# Designing a nanobody against a Cytophagales globin

The target is a globin domain-containing protein from Cytophagales.

Target sequence: MNSQEIELVRNSWANVLLHRDEAGNIFYKTLFGLSPEVRDLFKTDLKTQNQKLMSSITLIVTKLNKLDNIQQEVHFLAKRHLNYQVKPEYFDAFGQAFITMLATTFEKFDQWTPAMENAWLKVYRLVSEAMIEALD

Starting nanobody, numbered sequentially: QVQLVESGGALVQPGGSLRLSCAASGFTSIPINVRWYRQAPGKEREWVAGMIVGNGITSYEDSVKGRFTISRDDARNTVYLQMNSLKPEDTAVYYCNVFSLRDYWGQGTQVTVSS

All structures here are computed, and calculation rather than experiment decides whether a change strengthens, weakens or maintains binding.

## The loops around target Gln96 and Asp92

The first design combines I32L and F99H and is disfavored by the calculation. Originally, binder Ile32 rests against target Leu34 and Gln96, while Phe99 covers target Gly95, Gln96, Ile99, Leu121 and Tyr124. Polar histidine may suit this largely hydrophobic patch poorly, but no reliable pose emerges to check. The starting nanobody remains the running best.

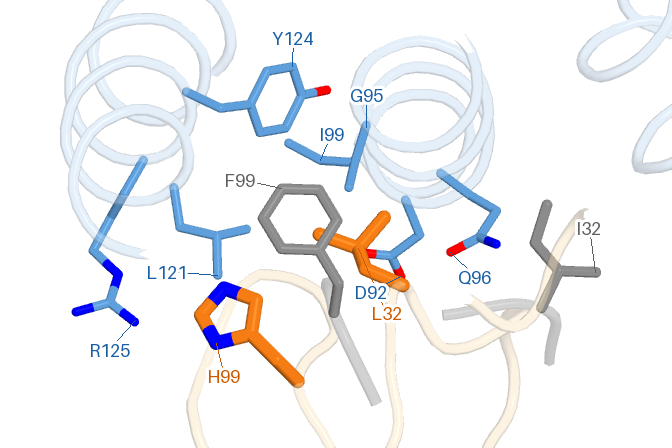
F99H and I32L near target Gln96, Ile99 and Tyr124, with old side chains gray, new ones orange and target residues blue. Throughout, dashed lines are the polar contacts of just the one model drawn; the text goes by what most predictions agree on, which may be fewer bonds.

P31Y with I52K is also disfavored. Binder Pro31 only grazes target Gln96, whereas Ile52 lies against target Thr100 and Ala103. Burying lysine's charge there could be costly, though the new pose is too uncertain to say.

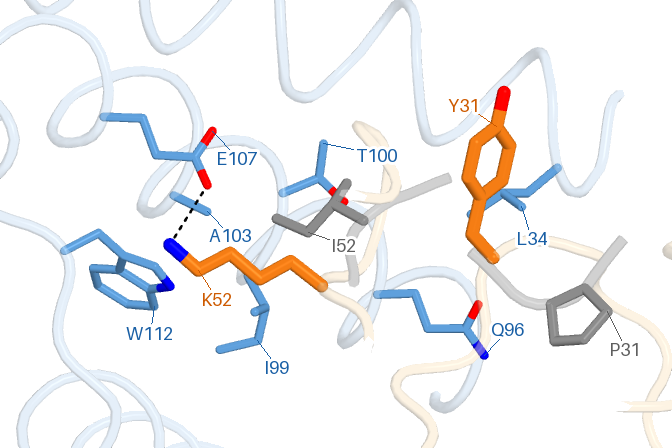
I52K and P31Y near target Gln96, Thr100 and Ala103.

The calculation disfavors P31F, I32P and R35A together, and cannot place this binder reliably. Alanine removes a possible repulsion between binder Arg35 and target Arg125, but proline may distort CDR1 where Ile32's backbone hydrogen-bonds to target Gln96.

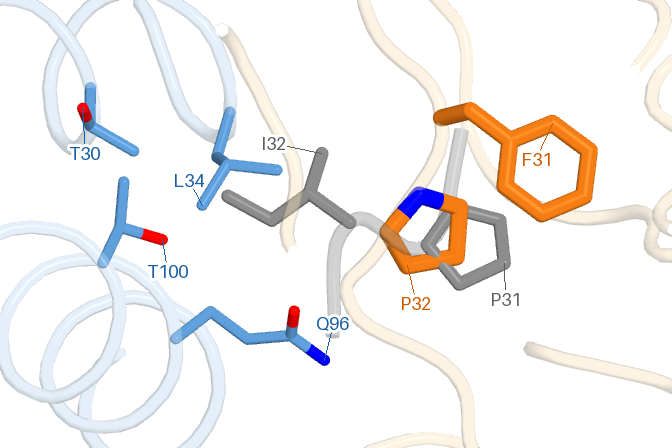
I32P and P31F near target Leu34 and Gln96.

N97S with L101F is neutral, so the running best stands. Binder position 97 makes no lasting contact either way. Phe101 retains leucine's packing against target Phe91 and Ile132, and leans on target Asp92 instead of forming a backbone hydrogen bond to it.

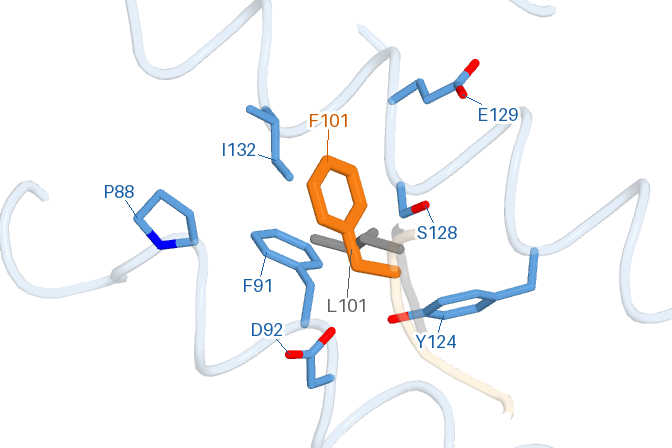
L101F near target Phe91, Asp92 and Ile132.

I32F with L101A likewise makes little difference and is not kept. Binder Phe32 contacts target Asp92 and Gln96, giving up Leu34 and the backbone hydrogen bond. Ala101 loses target Ile132 but keeps Phe91 and the bond to Asp92, suggesting that hydrophobic bulk is dispensable here.

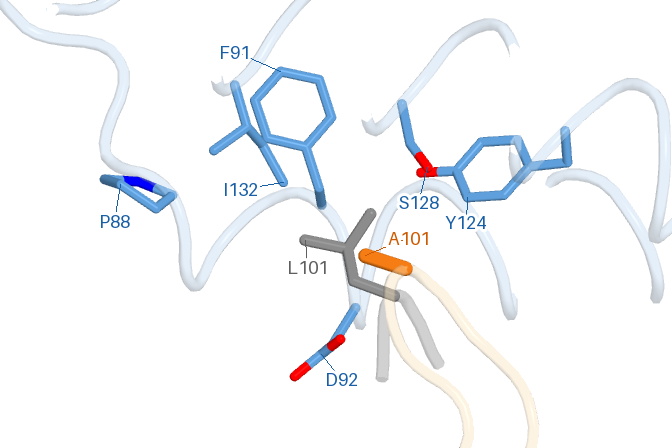
L101A near target Phe91, Asp92 and Ile132.

R35N with I57V is disfavored relative to the running best. Valine shortens a binder side chain that lay against target Ala103, Thr104 and Glu107. Lost packing might matter, but without a dependable pose the cause is unclear. Again, a design lacking Arg35 brings no gain.

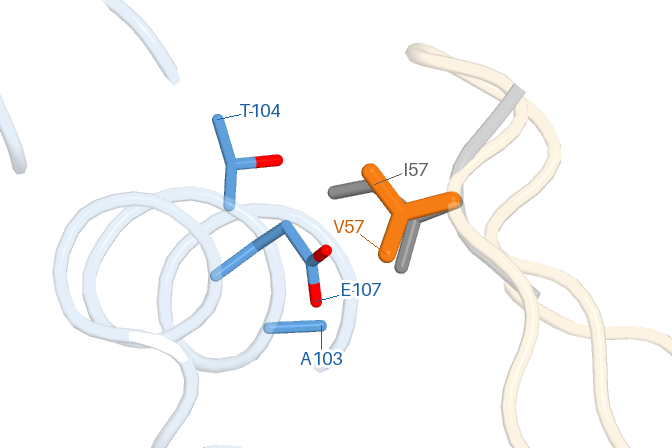
I57V, overlaid on the earlier pose, near target Ala103, Thr104 and Glu107.

The CDR3 substitutions V98I, F99V and S100Y are disfavored too, and yield no trustworthy pose. Binder Val98 had no lasting contact, but the other changes remove Phe99's broad ring and replace Ser100, which hydrogen-bonded to target Asp92. Either loss could contribute.

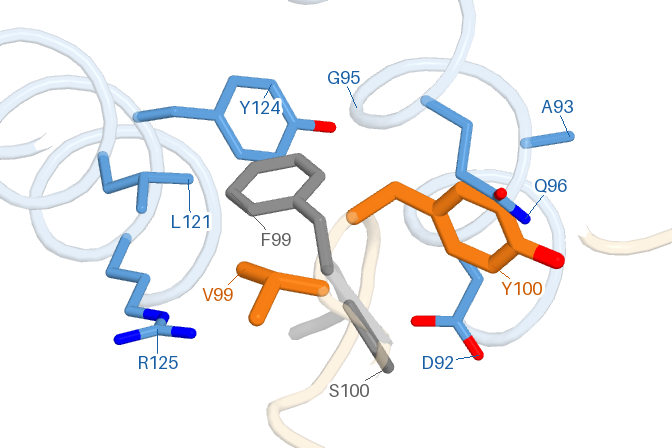
F99V and S100Y, overlaid on the earlier pose, near target Asp92, Leu121 and Tyr124.

S29L with L101A comes out about level and is set aside. Binder Leu29 reaches target Asp92 and Ala93, where serine had no stable contact. Ala101 again loses target Ile132, and its backbone now bonds to target Ser128 instead of Asp92. Gains and losses may cancel.

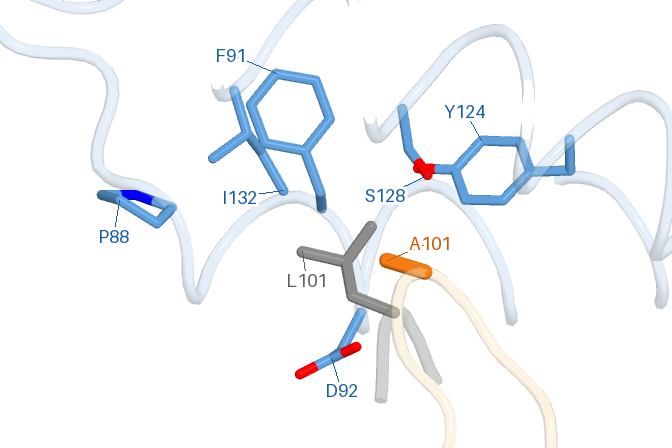
L101A near target Phe91, Asp92 and Ser128.

I52V with L101R is favored by the calculation and becomes the running best. Binder Val52 keeps target Ala103 and exchanges Thr100 for Ile99 and Trp112. Arg101 trades leucine's hydrophobic contacts for a salt bridge with target Asp92, while binder Ile32 gains target Gly95 and Ile99. Charge pairing may supply what phenylalanine and alanine at 101 could not, although Val52 may also contribute.

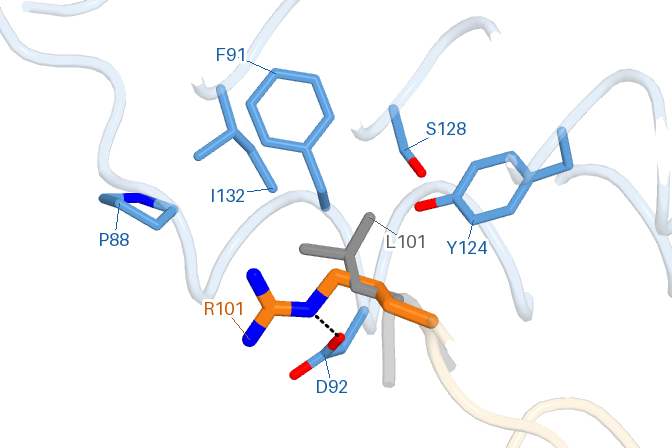
L101R near target Phe91, Asp92 and Ile132.

## CDR1, CDR2 and the surface around target Glu107 and Glu117

Adding I30R, I57T and S59M is strongly favored, making this the running best. Binder Arg30 lies against target Leu34, whereas isoleucine only brushed the surface. Thr57 gives up broader packing, but its hydroxyl allows a hydrogen bond to target Glu107. Met59 loses serine's bond to target Glu117 and extends its contact with target Trp112 and Thr113 to Pro114. Both CDR2 changes look chemically well matched, but none of the three is tested alone.

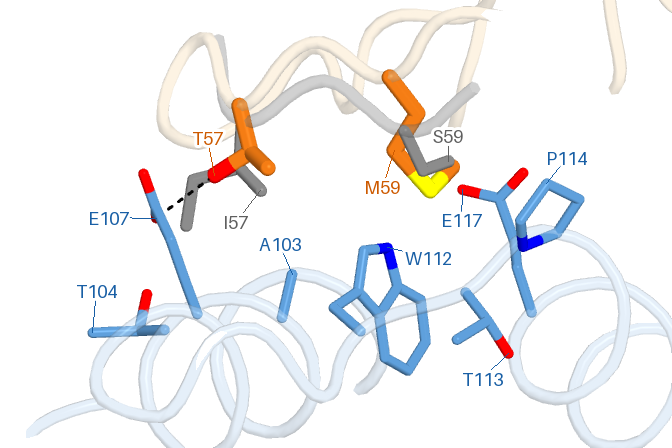
S59M and I57T near target Glu107, Trp112 and Pro114.

The calculation strongly disfavors I32T, V53G and F99E, and they are dropped. The pose moves, with binder Thr32 forming a backbone hydrogen bond to target Gln96 in place of isoleucine's packing on Gly95, Gln96, Ile99 and Tyr124. Binder position 53 stays marginal. Glu99 gains a salt bridge to target Arg125 but loses Tyr124, so the charge pair apparently cannot make up for the lost hydrophobic contact.

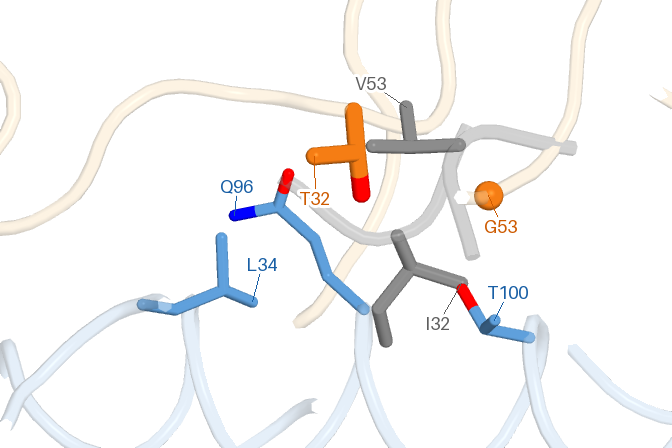
I32T and V53G near target Leu34, Gln96 and Thr100, with the old binder overlaid on the new pose.

V52G, N55W and T57R are also strongly disfavored. The binder repositions, and Gly52 loses valine's contacts with target Ala103 and Trp112. Binder Asn55 and Thr57 had hydrogen-bonded to target Thr104 and Glu107, respectively, but their bulky replacements only skim Glu107. Short polar side chains seem to fit this edge better.

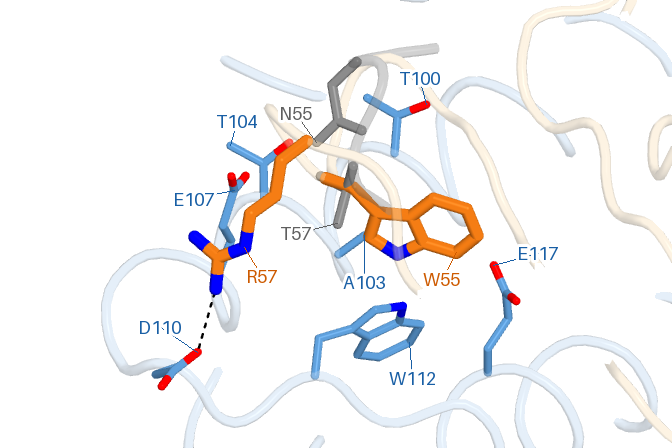
T57R and N55W near target Thr104, Glu107 and Trp112.

N33D with G54R is strongly disfavored as well. Binder Asp33 abandons asparagine's hydrogen bond to target Glu117 and pairs with target Arg125. Arg54 pairs with target Glu107, whereas glycine sat loosely near Gln96 and Thr100. These salt bridges form in a displaced pose, where binder Ile32 loses target Ile99 and framework Trp47 loses target Pro114. Repulsion between Asp33 and Glu117 may encourage the move.

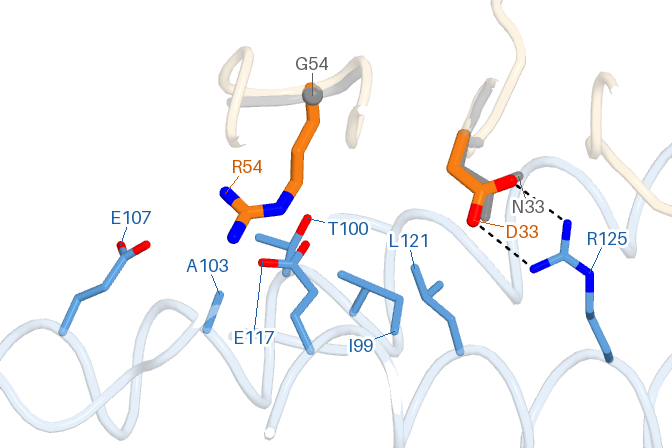
G54R and N33D near target Glu107, Glu117 and Arg125, with the old binder overlaid on the new pose.

At the same positions, N33S with G54L is favored and takes over as the running best. Binder Ser33 preserves the hydrogen bond to target Glu117, and binder Arg35 gains a salt bridge to that residue, perhaps because serine leaves more room. Leu54 packs against target Thr30, Leu34 and Gln96, plausibly compensating as binder Arg30 loses Leu34.

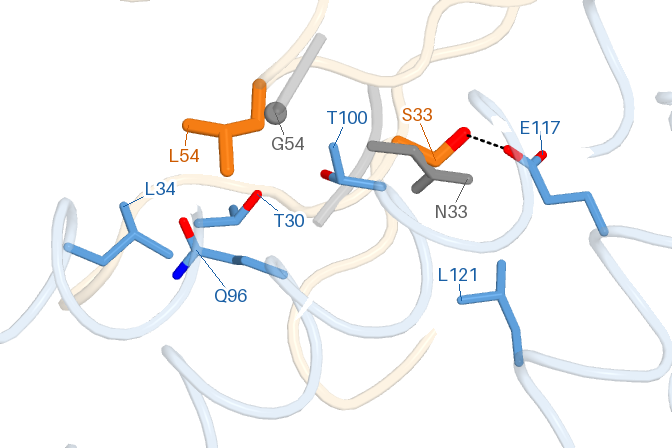
G54L and N33S near target Thr30, Leu34, Gln96 and Glu117.

R35H with T57R is strongly disfavored and is not kept. It replaces binder Arg35, which bonded to target Glu117 and Asn118, and Thr57, which bonded to target Glu107. Histidine is shorter and mostly uncharged, and arginine may be too long at 57, but no credible pose is available to separate their effects.

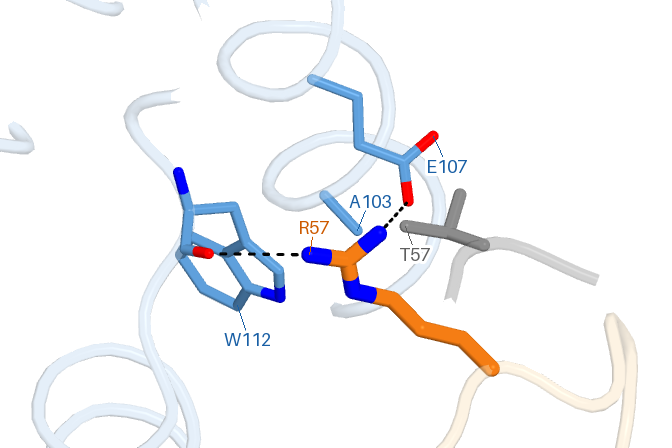
T57R near target Ala103, Glu107 and Trp112.

## The whole interface

The best design overall carries I30R, N33S, I52V, G54L, I57T, S59M and L101R. It is strongly favored over the start, and its interface is predicted with confidence.

Final sequence: QVQLVESGGALVQPGGSLRLSCAASGFTSRPISVRWYRQAPGKEREWVAGMVVLNGTTMYEDSVKGRFTISRDDARNTVYLQMNSLKPEDTAVYYCNVFSRRDYWGQGTQVTVSS

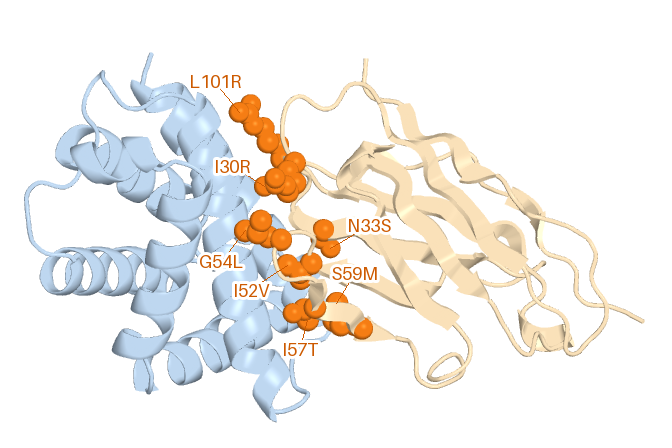
The final complex, with the target pale blue, the binder pale orange and side chains that differ from the start as orange spheres.

The predictions favor a hydrophobic center, with binder Ile32, Val52 and Phe99 covering target Ile99, Ala103, Leu121 and Tyr124. Further nonpolar side chains extend it: binder Leu54 toward target Leu34, and Trp47 and Met59 around target Pro114.

Around this center, the target's acidic residues are best matched by binder Arg101 for Asp92, Thr57 for Glu107, and Ser33 and Arg35 for Glu117. Binder Asn55 supplies a short polar partner for target Thr104.

Because substitutions came in groups, individual preferences remain inferences. The calculations argue against replacing binder Arg35 or Phe99, putting lysine or glycine at 52, placing bulky residues at 55 and 57, and gaining salt bridges at the expense of the central packing.